Researcher: An arginine on one of the target's helices, facing an aspartate of the binder, is the most distinctive feature of this site. The target is a nucleotidyltransferase family protein from Rhizobium radiobacter, perhaps a single domain of it, and the binder is a nanobody. The two starting sequences are these.

Target: MARRSRLRHLFYGVTKYAVLQEDIMQLTIFQIEAIRGWARHEPLISEVYLFGSRAKGKATEASDTDIALRFTVDNSAVTGVFRLNGERWQNELASLTGLDISLSHLAGKDITPKHEQAVADHGVKLFSRQ

Starting nanobody: QVQLVESGGGVVQTGDSLMLSCTVSGHTFNILYMGWFRQTPRKQREFVAAIFVDSGSTIYGNSVKGRFTVSRDNAKNMVYLRMNSLKPEDTAVYFCAVRGLGGPPSPDGLPPDYWGQGTQVTVSS

Backbone model:
């Protein structure tokens, strides 16, 4: 395994997104597109955000990937929906991307104030429905 | 049963163009990308190009960027590789490949789930 293989893997040819995405989010274009494709086929999800150390550009390869989900349902229903589906969704994203995924839900400032604040402070939107 | 069928390979001269096609059928999953890899006898398969089905974004290997174009036909589940300015170094077996949204675990999202049989491209000097 050559030193360059990690960088070559992240830059399988020059793409319009590869350098910027690596510098800002530390995800590959394949991982970003996988997250977007996954969300598009999950009708309960309206937005997906990257937050935490990867969104701040401070992640290592061992770092968790913090993903926050906003939903198409009323905020009062979100925690229940997330409880029913969150483990499956986390496993699906981890399998699809090869990342150590940590999911959080966004249910408004009254219900999930800390995650709403983190996303507002430094979240990077990966997906928006419509 | 998932089938990937390549066509369009052949023998051409340096500087020529060639278009490969691949038909994807029999799948019951949502596709993340359709793409192309190539292999010479003494090397691992090299990534050539991919197109993401939902966004239409494309990505290319360094050795082919600017010369090759990947595209798809949504209505027909077909993916194409237009290869321009061909060089002897492009001589390889070209494989169509597909990555699904629900396949086995995949480091960094690159390895495909399914491969075609391959089609030979030979570029004479």
């Amino acid at each position: 395994m050559a030193r360059r293989s990690r960088l070559r893997h992240l830059f399988y040819g020059v793409t319009k997104y590869a350098v910027l995405q690596e510098d800002i989010m530390q995800l590959t274009i394949f991982q970003i597109e996988a997250i977007r494709g996954w969300a598009r086929h999950e009708p309960l999800i309206s937005e997906v955000y990257l937050f935490g150390s990867r969104a701040k550009g401070k992640a290592t390869e061992a770092s968790d990937t913090d993903i926050a989900l906003r939903f198409t349902v009323d905020n009062s229903a979100v925690t229940g929906v997330f409880r029913l589906n969150g483990e499956r969704w986390q496993n699906e994203l981890a399998s699809l991307t090869g990342l150590d995924i940590s999911l959080s839900h966004l249910a408004g400032k009254d219900i999930t104030p800390k995650h709403e604040q983190a996303v507002a402070d430094h979240g990077v939107k990966l997906f928006s429905r419509q | 049963q998932v089938q990937l069928v390549e066509s369009g390979g052949g023998v051409v001269q340096t500087g020529d163009s060639l278009m490969l096609s691949c038909t994807v059928s029999g799948h019951t999953f949502n596709i993340l990308y359709m793409g192309w890899f190539r292999q010479t006898p003494r090397k691992q398969r090299e990534f050539v190009a991919a197109i993401f089905v939902d966004s239409g974004s494309t990505i290319y290997g360094n050795s082919v960027k600017g010369r090759f174009t990947v595209s798809r036909d949504n209505a027909k589940n077909m993916v194409y590789l237009r290869m321009n300015s061909l060089k002897p170094e492009d001589t390889a077996v070209y494989f169509c490949a597909v990555r699904g949204l629900g396949g086995p675990p995949s480091p960094d999202g690159l390895p495909p789930d399914y491969w075609g049989q391959g089609t030979q491209v030979t570029v004479s000097s």

What holds them together before anything changes?

Modeller: Structures and verdicts alike come from computation, not measurement, so every effect on binding here is a prediction, and whether any design really binds is unknown. Numbering runs sequentially along each chain. The arginine is target R40, which forms a salt bridge with binder D54 in CDR2. Nearby, binder N30 in CDR1 hydrogen bonds to target H41. Target F30 is a greasy patch, covered by binder Y33, F47, F52, I59 and L110. Target E33 accepts company from binder S55 and S57, both hydrogen bonded to it, while binder L101 in CDR3 packs on target G37 and H41.

Researcher: If we make Y33M/D54N/R99P/L110K, do we lose affinity?

Modeller: Yes, predicted affinity falls heavily, and the working design stays as it is. Y33 and L110 both pack on target F30, D54 pairs with target R40, and R99 only grazes target S95 and L96. With the four replacements, the models settle on no reliable placement, so no new contacts can be read. One possible cause is Y33M, which takes an aromatic ring away from target F30.

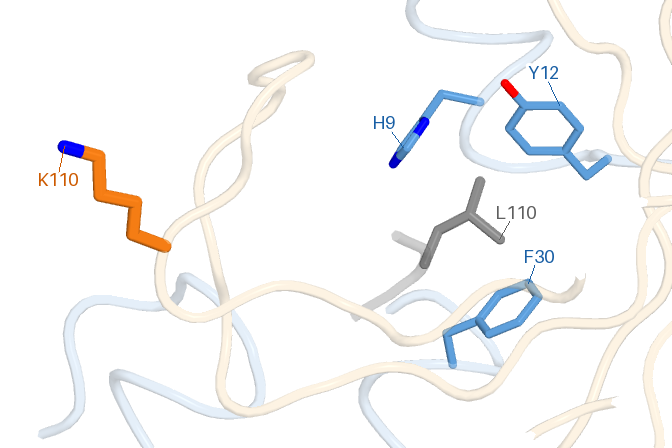
L110K near target H9, Y12 and F30, with the old side chain gray, the new one orange and the target's residues blue. The close-ups each come from a single predicted structure, whose polar contacts are dashed; some don't hold up in repeat predictions, and the text doesn't count them.

Researcher: Does the N30Y/L32A/S55K/D108K mutant tend to improve or spoil binding to the target?

Modeller: It tends to spoil it, by a large predicted margin, so none of it is kept. N30 holds target H41, L32 packs on target E33 and A34, and S55 hydrogen bonds to target E33. D108, in CDR3, makes only slight contact around target F30 and T97. The mutant's binding mode is unresolved. L32A may contribute, since alanine offers less greasy surface than leucine, but nothing here isolates it.

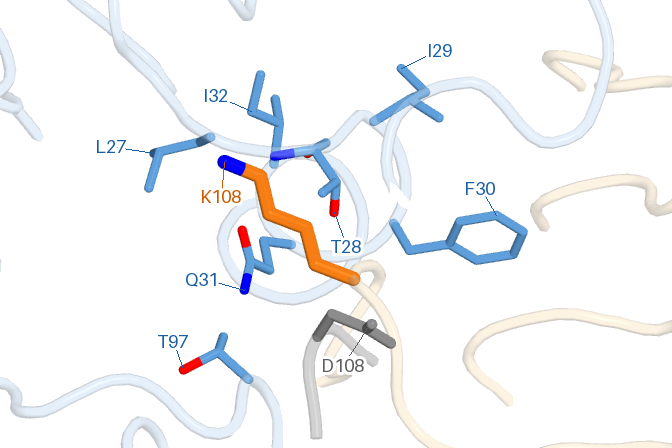
D108K laid onto the earlier pose, among target residues L27 to I32 and T97.

Researcher: Is N30K/Y33F/P105K/L110V deleterious to binding of the target?

Modeller: Yes, plainly deleterious by prediction, and the working design is unchanged. This time the mutant has a readable pose, though a different one. F33 still packs on target F30, so the ring does its job without the hydroxyl. K30 still lies against target H41 but loses the hydrogen bond, which may be part of the cost. V110 leaves target F30 for target S95, and K105 finds no lasting partner, where P105 had only grazed target S95.

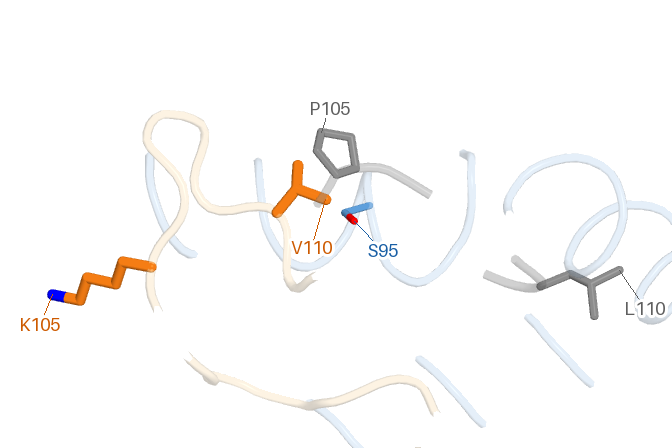
L110V and P105K near target S95, with the old binder laid onto the new pose.

Researcher: Is binding gained or reduced with D54E/S55A/G109N/L110F?

Modeller: Reduced, and strongly, according to the predictions; the working design stands. D54E keeps the negative charge opposite target R40 on a longer side chain, and L110F keeps a greasy group for target F30. G109 had made only light contact there. S55A is the clearest chemical loss: alanine has no hydroxyl to hydrogen bond with target E33. That may matter, but the mutant has no dependable pose to confirm it.

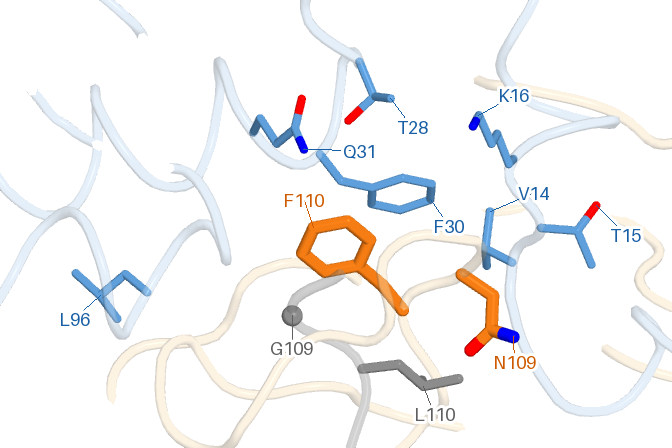
L110F and G109N, with target F30, Q31 and L96 among the residues drawn.

Researcher: How would N30Q/D54S/L101Q/P104H change the interaction with the target?

Modeller: It would weaken it greatly, by prediction, so the replacements are dropped. N30 and D54 serve target H41 and R40, L101 packs on target G37 and H41, and P104 hardly meets target S95. The models can't place the mutant with any certainty. L101Q is a reasonable suspect, because it puts a polar side chain where a greasy one had been packing, though three other replacements come with it.

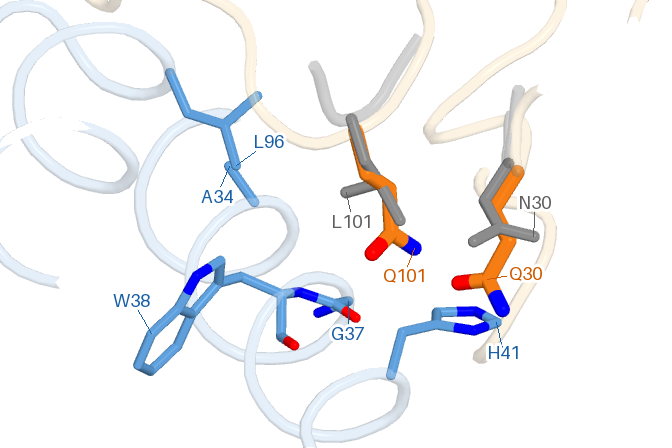
L101Q and N30Q laid onto the earlier pose, with target A34, G37, W38, H41 and L96.

Researcher: If we make N30K/L32M/S106F/D108Y, do we lose affinity?

Modeller: Yes, a large loss is predicted, and the working design carries on unaltered. L32M stays greasy, and N30K brings a positive charge towards target H41. In CDR3, S106 joins target S95 and G98 through backbone-to-backbone hydrogen bonds, and D108 touches its surroundings only lightly. Two large aromatic side chains arriving there, S106F and D108Y, may crowd the loop. With no trustworthy pose, that remains a guess.

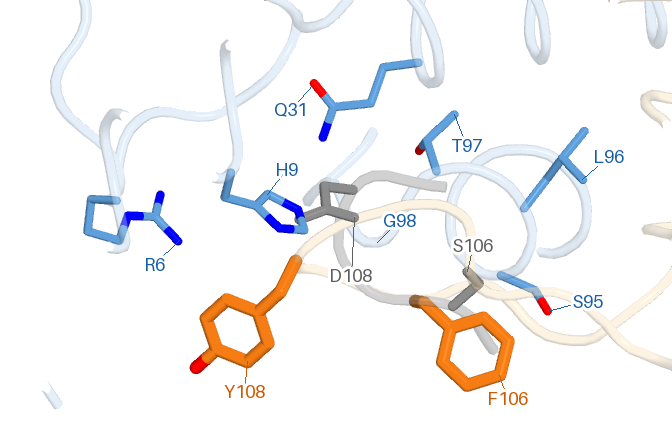
D108Y and S106F laid onto the earlier pose, with target Q31, S95, L96, T97 and G98 among the residues drawn.

Researcher: Does S57V/S106N/D108E/L110P tend to improve or spoil binding?

Modeller: It tends to improve it, plainly, in the predictions. All four replacements are carried forward, and this mutant becomes the working design. The replaced residues don't explain the gain: V57 swaps its hydrogen bond to target E33 for packing, while N106, E108 and P110 have no lasting contact, so the links of S106 and L110 are gone. What changes is the whole pose. L32 now packs on target A34, G37 and L96, L101 adds target W38 and L96, and R99 hydrogen bonds to target S95. Which replacement brings this about is unknown.

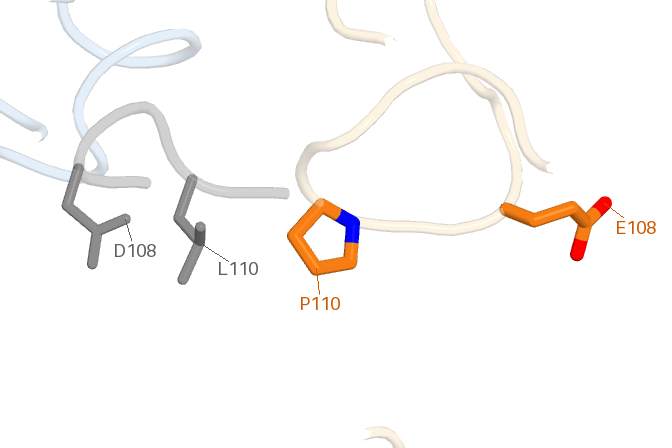
D108E and L110P, with the old binder laid onto the new pose and no target residue close enough to be drawn.

Researcher: From that new working design, is Y33V/V57I/G100S/P112Y deleterious to binding?

Modeller: Yes, severely so by prediction, and nothing is carried over. Y33 packs on target F30 and V57 on target E33; G100 just brushes target L96, and P112 has no steady contact. V57I is a mild change, one greasy side chain for a slightly larger one. Y33V is more drastic, removing the aromatic ring that faces target F30, and may be a cause. The mutant's pose is too uncertain to tell.

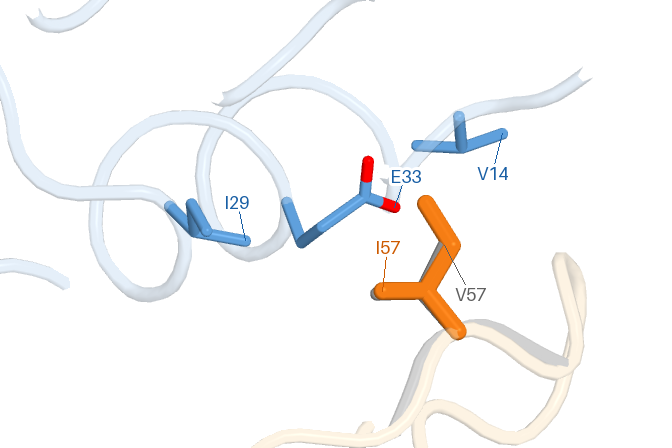
V57I laid onto the earlier pose, with target V14, I29 and E33.

Researcher: Is binding gained or reduced with L32G/I59L/R99K/L101A?

Modeller: Reduced, with a large predicted drop, so the working design remains. I59L exchanges one greasy side chain for another beside target I29 and F30, and R99K keeps the positive charge near target S95 and L96. L32G and L101A cut deeper. Both leucines pack on target G37 and L96, with L101 also covering target W38 and H41, and trimming them removes greasy surface. That is a likely contributor, although no clear pose emerges.

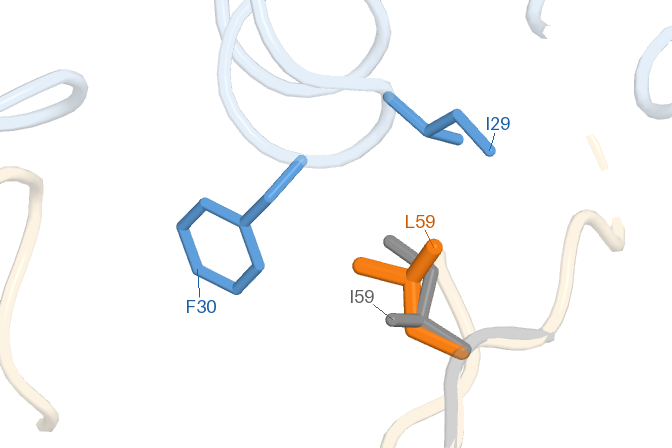
I59L laid onto the earlier pose, with target I29 and F30.

Researcher: How would F52W/V57R/I59V/L101M change the interaction?

Modeller: It would weaken it, and the predicted loss is large; the working design is kept. On paper the replacements look tolerable. F52W keeps an aromatic ring by target F30 and E33, V57R puts a positive charge near the negative target E33, and I59V and L101M stay greasy. Yet the mutant lacks a convincing pose, and the contacts don't say which replacement is responsible. Similar chemistry is evidently no guarantee.

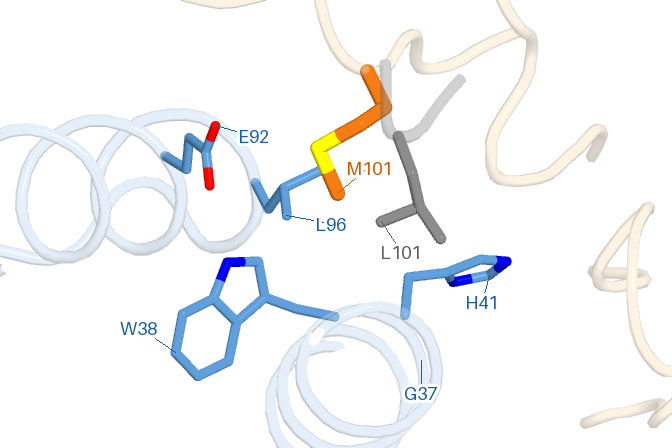
L101M, with target G37, W38, H41, E92 and L96.

Researcher: If we make D54S/V57S/N106S/D113N, do we lose affinity?

Modeller: No, predicted affinity is about the same, and with no gain the working design stays. That is notable, because D54S gives up the salt bridge with target R40. As the pose shifts, S54 packs on target R36 and its side chain hydrogen bonds to the backbone of target G37. S57 merely skims target E33, S106 lightly meets target F30, and N113 is as idle as D113 was. L32 gains target E33 but loses target G37, and R99 loses its hydrogen bond to target S95. Gains and losses may simply offset each other.

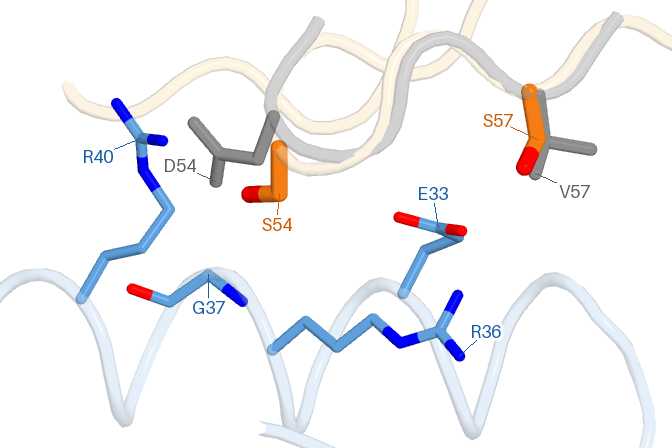
D54S and V57S, with the old binder laid onto the new pose beside target E33, R36, G37 and R40.

Researcher: Does Y33V/D54S/N106T/D113N tend to improve or spoil binding?

Modeller: It tends to spoil it, with a large predicted loss, so it isn't adopted. S54 still hydrogen bonds to target R40 and packs on it, though the salt bridge is gone. T106 and N113 make no steady contact, like the residues they replace. V33 loses target F30 altogether, and N30 no longer packs on target H41. D54S and D113N also occur in the neutral mutant just before, so Y33V, with its missing ring, is the stronger suspect. The two mutants differ elsewhere too, so this isn't proof.

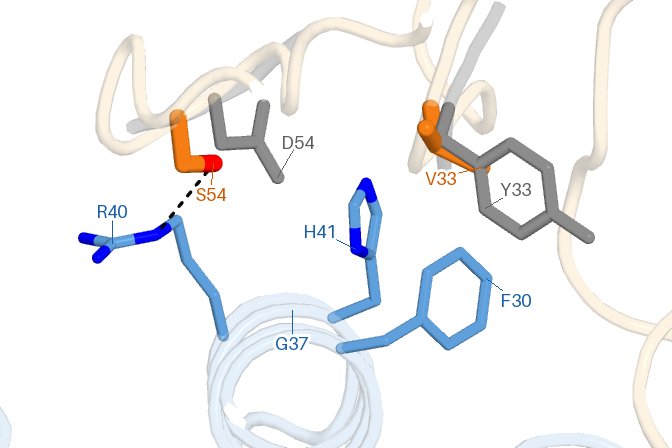
D54S and Y33V, with target F30, G37, R40 and H41.

Researcher: Is S55N/I59V/R99Q/L101F deleterious?

Modeller: Yes, strongly deleterious by prediction, and the working design holds. The pose is readable and many contacts survive. N55 still hydrogen bonds to target E33, V59 keeps target F30 but loses I29, and F101 keeps target G37, W38 and H41 but loses L96. Q99 packs on target L96 without the hydrogen bond to target S95, and N30 loses its bond to target H41. Swapping charged arginine for neutral glutamine may cost something at position 99, but the blame can't be divided.

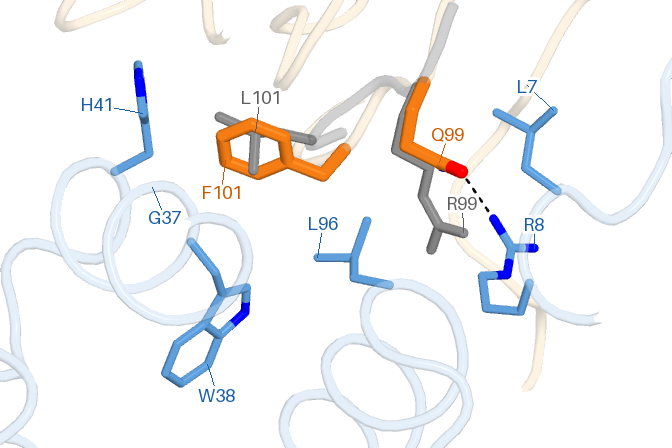
L101F and R99Q, with the old binder laid onto the new pose and target G37, W38, H41 and L96 among the residues drawn.

Researcher: Is binding gained or reduced with N30D/D54K/I59N/G100S?

Modeller: Reduced, and by a lot in the predictions; the working design is untouched. I59N puts a polar side chain against the greasy target I29 and F30, N30D adds a negative charge near target H41, and G100S alters a residue with little contact. D54K reverses the charge facing target R40. Two positive charges repel, which is a plausible reason for the loss, though the models offer no firm pose to show it.

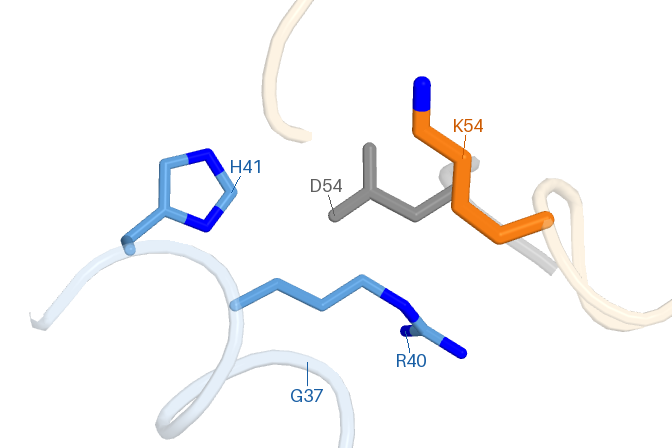
D54K, with target G37, R40 and H41.

Researcher: How would N30Q/F52K/D54G/R99N change the interaction?

Modeller: It would weaken it, again with a large predicted effect, so the replacements are set aside. N30Q remains polar near target H41, D54G removes the partner of target R40, and R99N removes the charge that sits by target S95. F52K trades an aromatic ring packed on target F30 and E33 for a charged chain, a poor match for the greasy phenylalanine. That may contribute, but the mutant's placement is unclear.

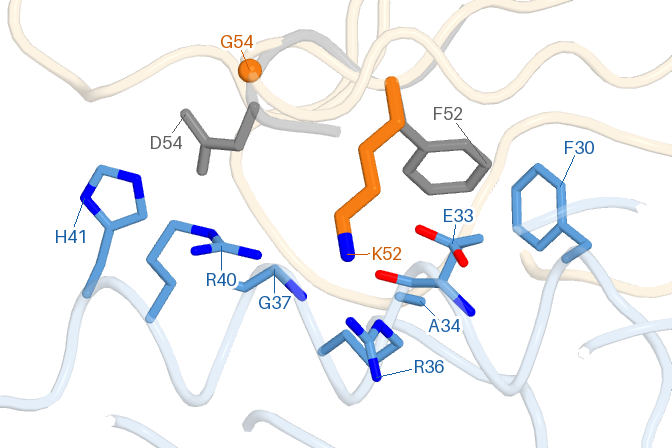
F52K and D54G laid onto the earlier pose, with target F30, E33, A34 and R40 among the residues drawn.

Researcher: If we make F29S/P105L/G109D/D113N, do we lose affinity?

Modeller: No, we gain it, plainly, by prediction. All four replacements are carried forward into a new working design. None of the four positions has a steady contact with the target, before or after. Instead the pose shifts, and the unchanged P111 in CDR3 now packs on target E92, S95 and L96. That new patch may account for the gain, but the contacts don't reveal which replacement produces it.

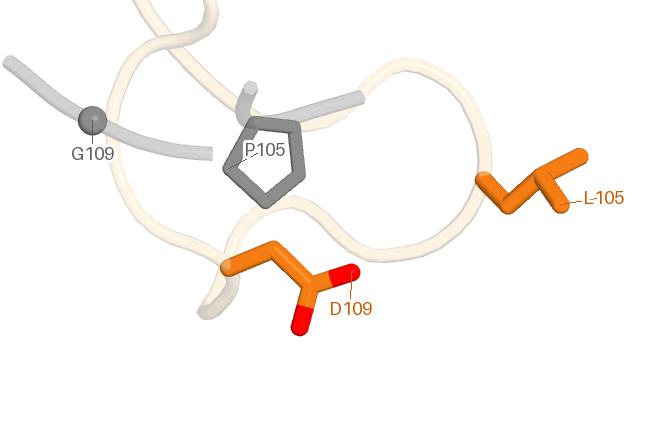
P105L and G109D, with the old binder laid onto the new pose and no target residue close enough to be drawn.

Researcher: Does N30T/F52G/S55R/L101F tend to improve or spoil binding?

Modeller: It tends to spoil it, heavily, in the predictions, so the working design stays. In this pose N30 only grazes target H41, while F52 packs on target F30, E33 and A34, S55 hydrogen bonds to target E33, and L101 packs on target W38 and H41. F52G strips away an entire aromatic side chain, a likely contributor. No pose for the mutant is reliable enough to separate it from the other three.

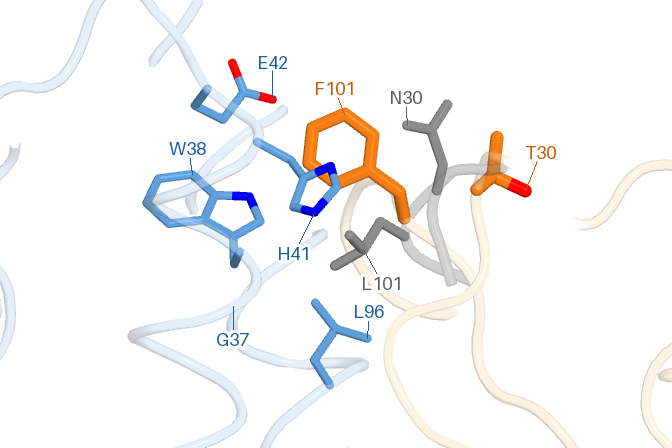
L101F and N30T laid onto the earlier pose, with target G37, W38, H41, E42 and L96.

Researcher: Which design comes out best overall?

Modeller: The working design as it now stands, predicted to be far better than the start. It carries F29S, S57V, P105L, S106N, D108E, G109D, L110P and D113N.

Final nanobody: QVQLVESGGGVVQTGDSLMLSCTVSGHTSNILYMGWFRQTPRKQREFVAAIFVDSGVTIYGNSVKGRFTVSRDNAKNMVYLRMNSLKPEDTAVYFCAVRGLGGPLNPEDPPPNYWGQGTQVTVSS

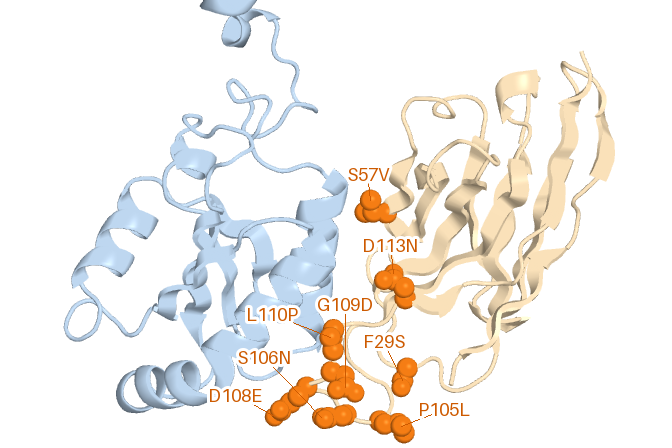
The whole final complex, target pale blue and binder pale orange, with the side chains that differ from the start as orange spheres.

Researcher: So what does this target want from a binder?

Modeller: The predictions favor greasy side chains over target F30 and its neighbours: an aromatic ring at Y33, where F33 keeps the contact and V33 loses it, phenylalanine at F52, and isoleucine at I59. L32 and L101 cover the surface around target A34, W38, H41 and L96. Every replacement tried at either leucine sits in a losing mutant, even the greasy ones, so leucine is the safer choice.

Among polar positions, S55 suits target E33 through its hydrogen bond, with V57 packing alongside. R99 is best left as arginine beside target S95. D54 matches the positive target R40, and a positive charge there is best avoided; serine is tolerated in one mutant, so the salt bridge looks useful rather than indispensable. N30 is less clear: all its replacements lose, yet it barely meets the target in the final pose.

Avoid trimming the greasy residues or placing polar or charged ones among them, and be wary of bulky aromatics at positions 106 and 108. These lessons keep their doubt, because replacements always came in fours. Both gains came with a shift of the whole pose, through residues mostly without steady contacts of their own, so the contact list alone can't foretell every improvement.